User: The target is a CBS domain-containing protein from Chitinophagaceae.

Target sequence: MESLSNILDRKYPQFNTVTPQHSLRDALYQMCCENLEYLVVLEGNDFIGLLSEQDVTHKLFAGNKPIDELAVSDIMNCSLPVAESKDTIEWAMQVLSQYNSRYLAIFDQFEFKGIVSEKDLMKQTLNNRNRLAMESLAEESFNKSY

Starting minibinder: MKEEYKEKLYELWKRSLELFKRKAPKEEKLKLRDEINKFLVEVLGPGVEKLSPKDFIIQNPVKFTRAMKKYAEKIEKL

Predicted structure:
């Protein structure tokens, strides 16, 4: 079963990061200019949360403060589900479904490794289906027809 | 030895993630928390800051993971 490590390796070690004290307006401007769906929120070297388009949509309408008065910490999601890099794509999809989440925080031996998104899982699932279909038709489908 | 303790803490962390995933009953979560706290006292002594019920019931796996990291760091210093 394919693990999340393949996704993390392809996404590189680079994170687009922000601090919790950073201006929300500036953070959203960065997301827009760089076409990013989320920013990783770090405090020092510790992962503490995620600023995503989903969080902005849900929380800005609930609040009365103007955007210029908000920091990243006012909007960020601190309650992401967690998995390990060796967990399977199937496990990850089940976790996201159970938590109604688009994002999964990955930790190995308590160290933050990155974010796996619903999009990442879907893209990887499609790639695997195409590869397996080609391989199965050539050899495995013939063998199993007996 | 401290490698065995770190492995046990890691396995307890993994069991906790499984409970969070399936939204296990409160009683199961509290039972596992008590098991973790008993282990922490055994390894780090009775003065260790224990996991509270709110740390488990609130279902904040990121916050829980950071707490477990701090325990692992304390075990490494033994």
């Amino acid at each position: 079963m394919e693990s999340l490590s393949n996704i993390l390796d392809r996404k590189y070690p680079q994170f687009n990061t922000v601090t919790p004290q950073h201006s929300l307006r500036d953070a959203l401007y960065q997301m827009c200019c760089e076409n990013l769906e989320y920013l990783v929120v770090l405090e020092g070297n510790d992962f503490i949360g995620l600023l995503s388009e989903q969080d902005v949509t849900h929380k800005l309408f609930a609040g009365n403060k103007p955007i210029d008065e908000l920091a990243v910490s006012d909007i960020m999601n601190c309650s992401l589900p967690v998995a390990e890099s060796k967990d399977t794509i199937e496990w990850a999809m089940q976790v996201l479904s159970q938590y109604n989440s688009r994002y999964l925080a990955i930790f190995d031996q308590f160290e933050f490794k990155g974010i796996v998104s619903e999009k990442d899982l879907m893209k990887q699932t499609l790639n695997n289906r195409n590869r397996l279909a080609m391989e199965s038709l050539a050899e495995e489908s013939f063998n199993k027809s007996y | 030895m401290k490698e065995e303790y770190k492995e046990k803490l890691y396995e307890l962390w993994k069991r906790s993630l499984e409970l969070f995933k399936r939204k296990a009953p409160k009683e199961e979560k509290l039972k596992l928390r008590d098991e973790i706290n008993k282990f922490l006292v055994e390894v780090l002594g009775p003065g260790v800051e224990k996991l509270s019920p709110k740390d488990f019931i609130i279902q904040n796996p990121v916050k829980f993971t950071r707490a477990m990291k701090k325990y692992a760091e304390k075990i490494e210093k033994l």

Advisor: Every structure and outcome here reflects a computed view of the interface, not a laboratory measurement.

User: In the first round, how does predicted binding shift, if at all, with E18V?

Advisor: It shifts upward. Glu18, in the binder's first helix, lies against the target's Trp91, while Val18 makes no lasting contact with the target. The benefit may therefore come from removing a charge beside an aromatic ring. E18V joins the baseline, the best design so far.

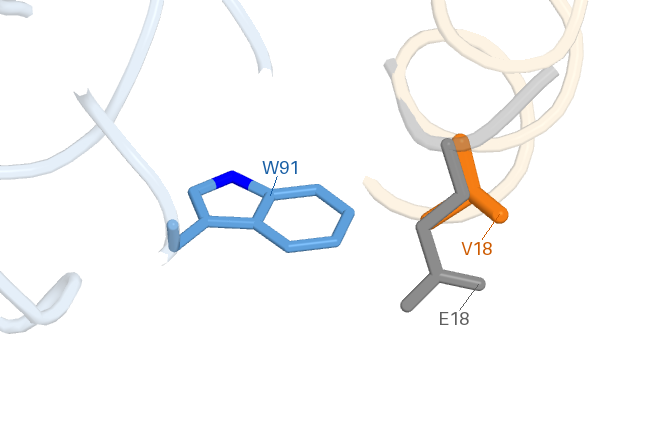
E18V beside the target's Trp91, with the old side chain gray, the new one orange and target residues blue. The close-ups each come from a single predicted structure, whose polar contacts are dashed; the text counts only contacts that most of the models share.

User: Would L17H strengthen the binder's grip on the target?

Advisor: No, it weakens the predicted grip. Leu17, also in the first helix, rests against Val82 in a target loop, and histidine keeps that contact. A polar ring is probably a poorer partner for valine than leucine's flexible hydrocarbon side chain. Leu17 stays.

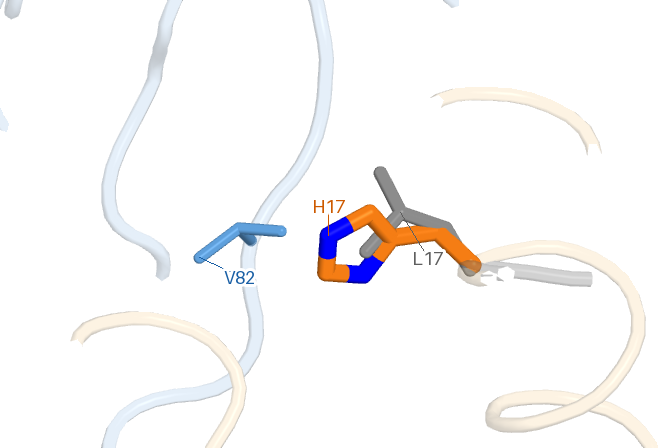
L17H next to the target's Val82.

User: Good or bad for binding: M68W?

Advisor: Bad, and by a large margin in the prediction. Met68, in the binder's fourth helix, leans on the target's loop residue Phe110. Tryptophan does too, and the binder's Lys23 gains a hydrogen bond to the backbone of the target's Gln98. These contacts don't explain the drop, though a rigid double ring may fit poorly where methionine can bend. The mutation is dropped.

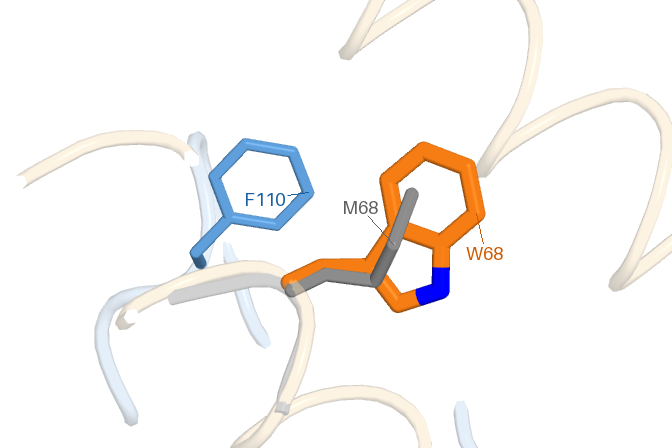
M68W with the target's Phe110.

User: Is L17S an upgrade over the baseline?

Advisor: No, it's a predicted downgrade. Serine only grazes the target's Val82, which leucine sits firmly against. Elsewhere, the binder's Lys23 picks up contact with the target's Gln98, and its Tyr10 stops resting against the target's Glu84. Serine seems too small and polar to cover this hydrophobic spot, so leucine remains.

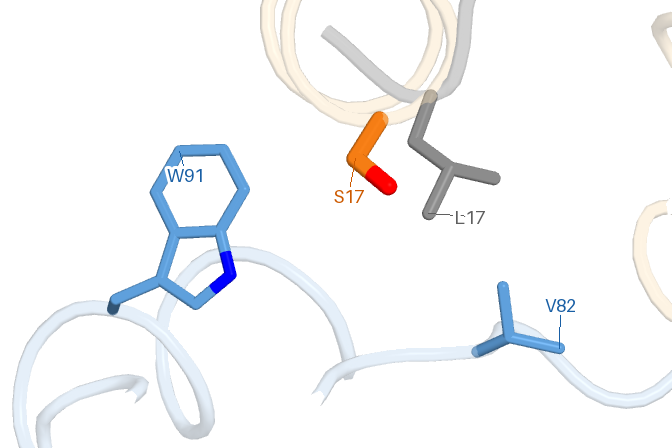
L17S near the target's Val82 and Trp91.

User: Relative to the baseline, is the K69E variant a tighter or a looser binder?

Advisor: Looser, according to the prediction. Lys69, in the fourth helix, forms salt bridges with Asp46 and Glu111 on the target's strands and lies along Phe110. Glutamate still reaches Phe110, but it gives up the bridges and puts a negative charge near Asp46. The binder's Tyr10 also loses its packing against the target's Glu84. Trading attraction for repulsion is the likely cost, and Lys69 is kept.

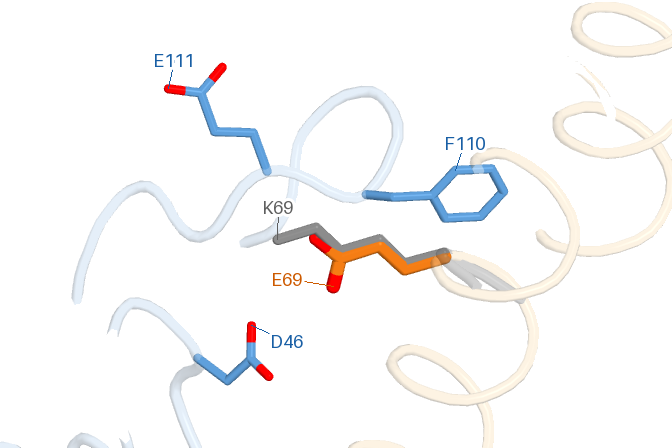
K69E among the target's Asp46, Phe110 and Glu111.

User: Quick question: does F20A make the binder bind better?

Advisor: No, predicted binding stays about the same. In the baseline, Phe20 of the first helix only brushes Tyr99 on a target helix, and alanine does likewise. The ring apparently adds little to the interface. The baseline is unchanged.

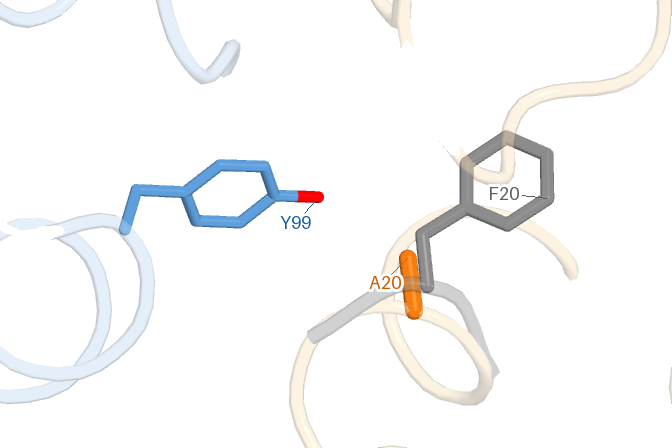
F20A near the target's Tyr99.

User: Can you tell me how binding shifts with M68R?

Advisor: The prediction shifts sharply downward. Methionine sits against the target's Phe110, but with arginine there is no reliable model of the complex, so the new contacts can't be described. Taken with the tryptophan result, this suggests the site suits a flexible, uncharged side chain of moderate size. Met68 stays.

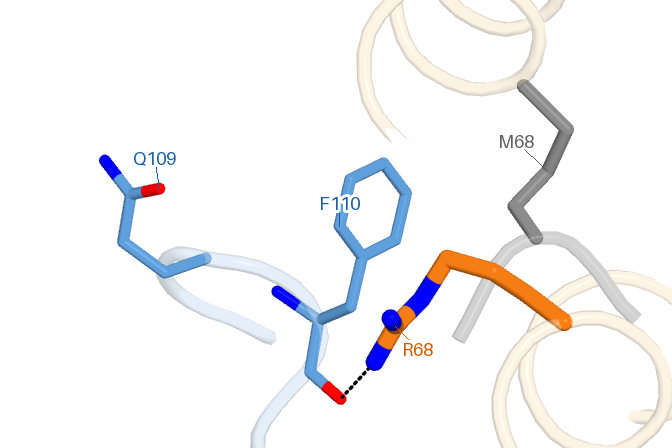
M68R with the target's Gln109 and Phe110.

User: Would L9F strengthen the grip?

Advisor: No, the modelled grip weakens. Leu9, in the first helix, meets the target's Phe110, and so does phenylalanine, but the binder's neighboring Tyr10 no longer lies against the target's Glu84. Two aromatic rings can pair well, yet here the larger side chain may disturb the local fit. Leu9 is retained.

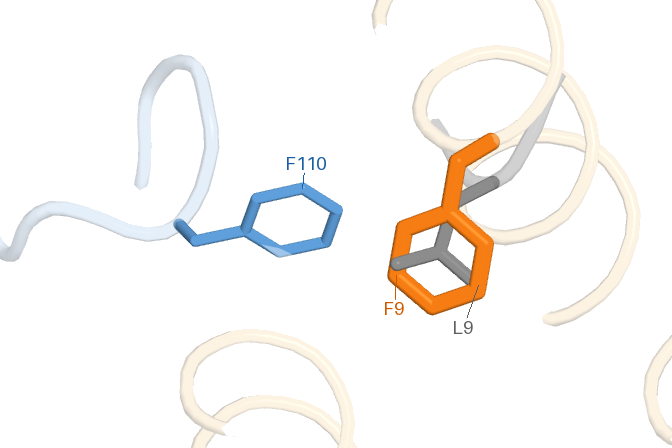
L9F beside the target's Phe110.

User: Is K21V good or bad for binding?

Advisor: Good, as predicted against the baseline. Lys21, toward the end of the first helix, lies across the target's Trp91, Gln94 and Val95. Valine keeps Trp91 and Val95 and exchanges Gln94 for Gln98. This helical face of the target offers an aromatic ring and a hydrocarbon side chain, which probably suit a compact nonpolar partner better than a long, charged one. The baseline now carries E18V and K21V.

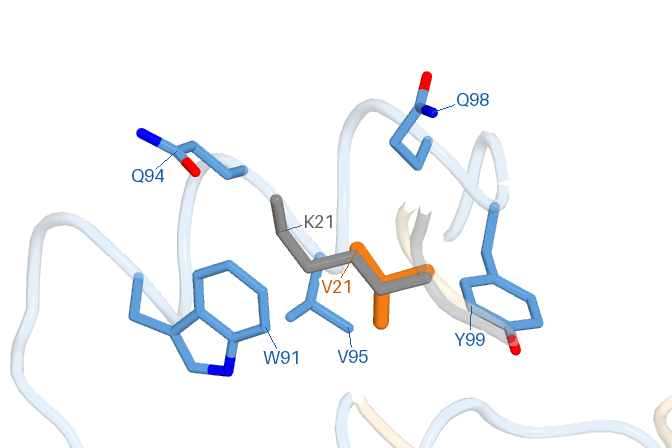
K21V with the target's Trp91, Gln94, Val95, Gln98 and Tyr99.

User: Is P61A an upgrade over that baseline?

Advisor: No, it's a sideways move in the prediction. Pro61, near the start of the fourth helix, touches the target's Pro81, Val82 and Tyr99, whereas alanine reaches only Val82. The lost contacts seem to count for little, but nothing is gained, so proline stays.

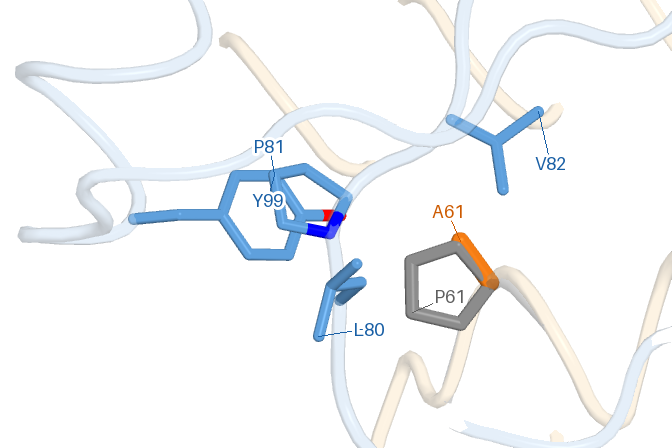
P61A near the target's Leu80, Pro81, Val82 and Tyr99.

User: Does K14Q give a tighter or a looser binder than the baseline?

Advisor: Neither; predicted affinity is about level. Lys14, in the first helix, rests against Glu84 in a target loop but also comes near the target's positively charged Lys86. Glutamine keeps the Glu84 contact, adds a hydrogen bond to it and removes the repulsion, while the binder's Thr65 gains contact with the target's Phe110. Losing lysine's attraction to Glu84 may offset those gains. The mutation is not carried forward.

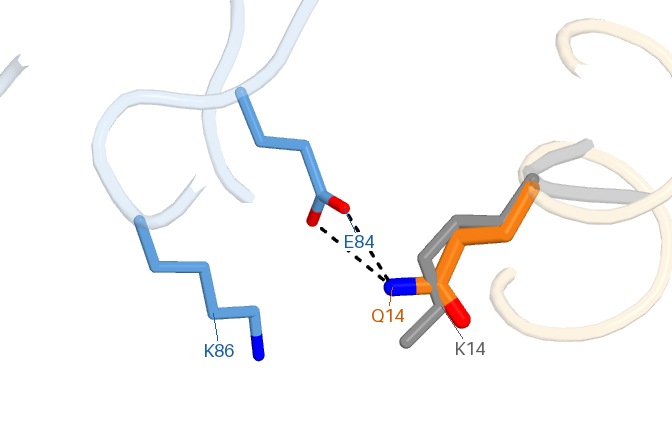
K14Q beside the target's Glu84 and Lys86.

User: Does E49K make it bind any better?

Advisor: No, computed binding hardly moves. Position 49 is in a binder loop, and neither glutamate nor lysine there engages the target consistently. That is probably why even a charge reversal goes unnoticed. Glu49 remains.

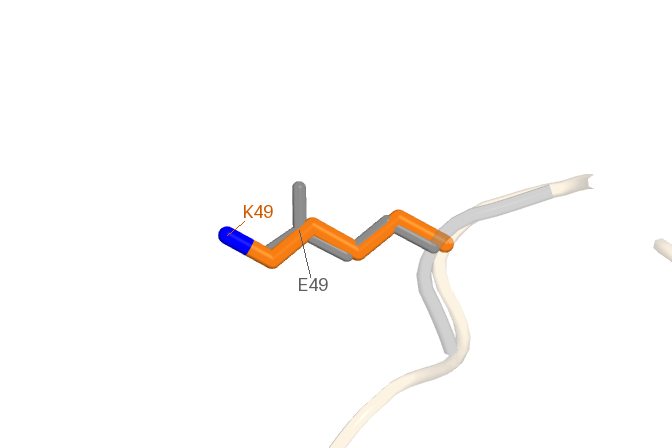
E49K, with no target residue close enough to draw.

User: How does binding shift, if at all, with K14F?

Advisor: It is predicted to shift downward. Phenylalanine only skims the target's Glu84, where lysine makes solid contact. The binder's Tyr10 loses both its hydrogen bond and its packing with Glu84, and its Trp13 comes away from the target's Val82, although Thr65 gains contact with the target's Phe110. Since glutamine is tolerated, this charged loop seems to prefer a flexible polar neighbor to a bulky nonpolar ring. Lys14 stays.

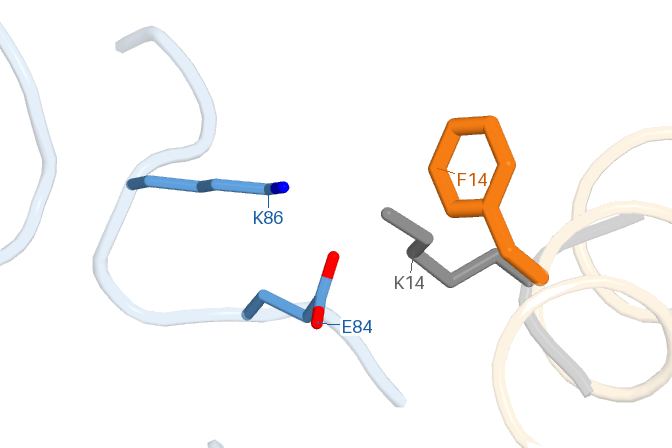
K14F beside the target's Glu84 and Lys86.

User: Would E42D strengthen the hold on the target?

Advisor: No, predicted binding stays roughly where it is. Glu42 belongs to the binder's second helix and has no persistent contact with the target. Aspartate keeps the charge on a shorter side chain and has none either. The baseline keeps Glu42.

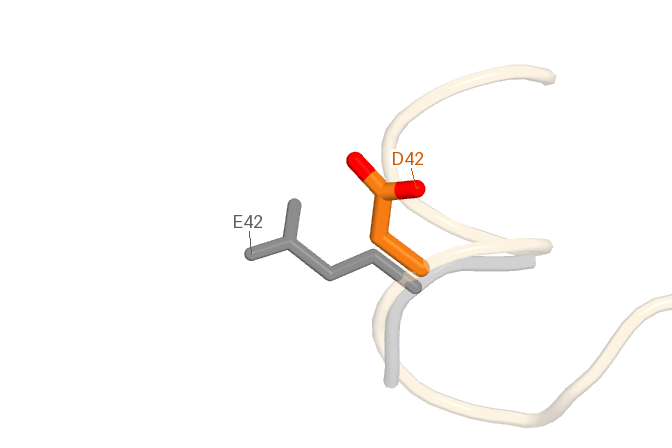
E42D, with no target residue near enough to show.

User: Good or bad for binding: A72G?

Advisor: Neither, in the prediction. Ala72, in the fourth helix, touches the target's Phe110, and glycine gives that up. The binder's Thr65 gains contact with Phe110, while its Tyr10 loses its hydrogen bond and packing with the target's Glu84, and its Trp13 parts from the target's Val82. The same losses accompany K14F, so they alone are unlikely to explain that mutation's decline. Ala72 is kept.

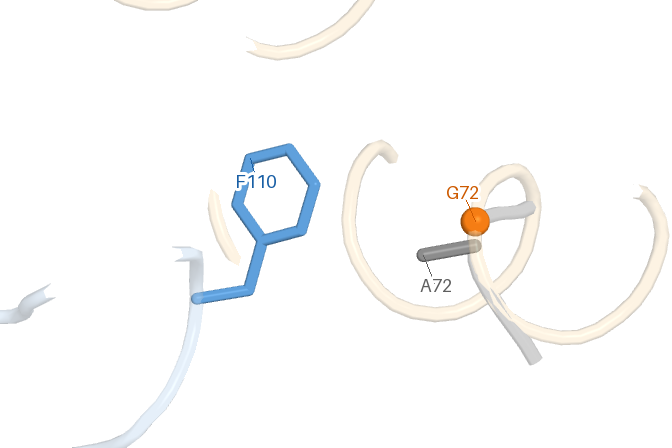
A72G next to the target's Phe110.

User: Is A72W an upgrade over the baseline?

Advisor: No, the prediction makes it a sideways move. Tryptophan contacts the target's Phe110 as alanine does, but the binder's Leu9 loses its own contact with that ring, so one may simply substitute for the other. With both glycine and tryptophan tolerated, position 72 looks permissive. The baseline stands.

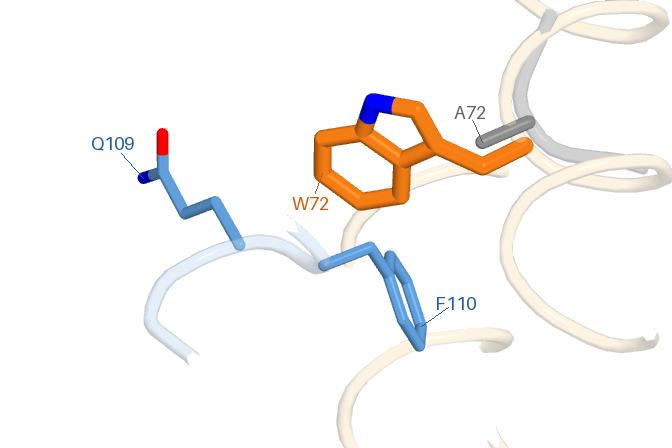
A72W with the target's Gln109 and Phe110.

User: Is the L17F variant tighter or looser than the baseline?

Advisor: Much looser, by prediction. Phenylalanine meets the target's Val82 just as leucine does, so the contacts don't account for the drop. Histidine and serine also fare worse here, which suggests the site needs leucine's size and shape as well as its nonpolar character. A large, flat ring may crowd it. Leu17 stays.

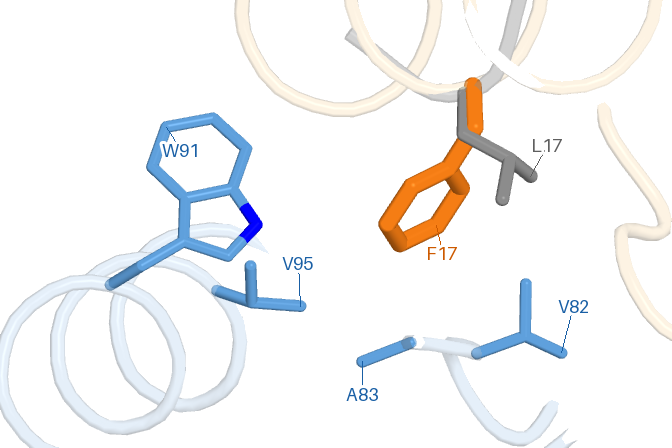
L17F among the target's Val82, Ala83, Trp91 and Val95.

User: Does L9E improve binding?

Advisor: No, it is predicted to bind far worse. Leucine nestles against the target's Phe110, while glutamate makes only glancing contact. A carboxylate favors water over the face of an aromatic ring, so the mutation probably both removes hydrophobic packing and puts a charge in an unfavorable place. Phenylalanine also falls short here, though by less, and Leu9 remains.

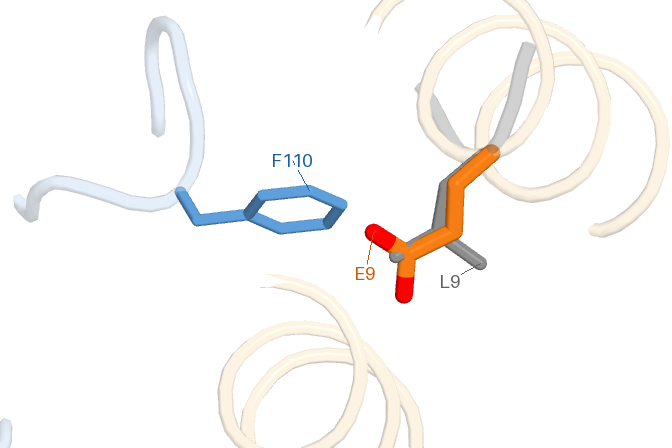
L9E beside the target's Phe110.

User: How does binding shift with K8R?

Advisor: It shows no real shift in the prediction. Lys8 is next to Leu9 in the first helix, but it doesn't settle against the target, and neither does arginine. The swap preserves the positive charge and apparently leaves the interface alone. Lys8 is kept.

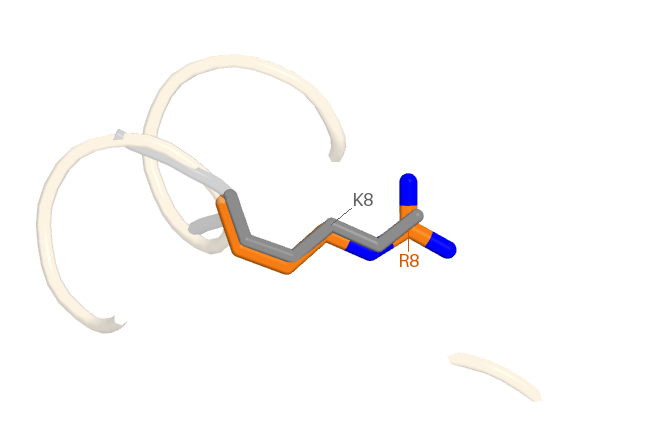
K8R, with no target residue within drawing range.

User: Which design comes out best overall?

Advisor: The one carrying E18V and K21V, whose predicted binding is far better than the starting design's and whose interface is modelled with confidence.

Final sequence: MKEEYKEKLYELWKRSLVLFVRKAPKEEKLKLRDEINKFLVEVLGPGVEKLSPKDFIIQNPVKFTRAMKKYAEKIEKL

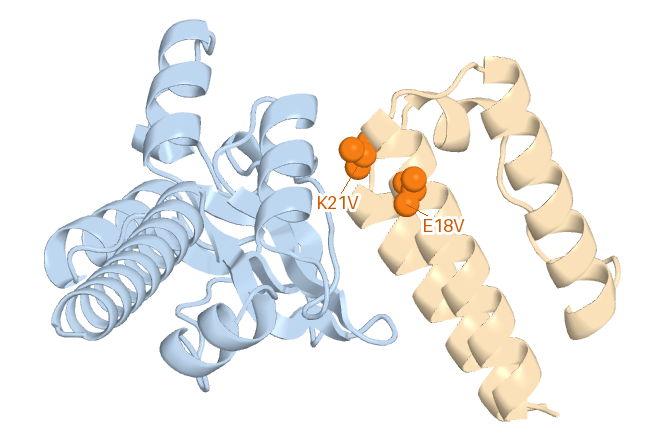
The whole final complex, with the target pale blue, the binder pale orange and the side chains that differ from the start as orange spheres.

User: What does this target want from a binder?

Advisor: The predictions favor well-fitted nonpolar side chains on the binder's first and fourth helices. The target's Phe110 is surrounded by binder residues, among which Leu9 and Met68 are sensitive to change. The target's Val82 is best matched by Leu17. At all three binder positions, aromatic rings fare worse, as do the charged or polar replacements tried.

Near the target's Trp91 and Val95, the predictions favor removing charge: valine is preferred to lysine at binder position 21, where it makes contact, and to glutamate at 18, where it doesn't.

Charge does belong at binder position 69, where lysine pairs with the target's Asp46 and Glu111 and glutamate is best avoided. Facing the target's Glu84, position 14 accepts lysine or glutamine but is poorly served by phenylalanine.

The binder's Tyr10, Trp13, Val62, Thr65 and Arg66 also line the modelled interface, with Arg66 forming a salt bridge to the target's Glu43, but they are never mutated, so their preferences are unknown. Binder positions 8, 20, 42, 49, 61 and 72 tolerate the substitutions tried without predicted gain. The priorities the predictions favor are a snug aliphatic fit against the target's Phe110, Val82 and Trp91, and a positive charge facing its Asp46 and Glu111.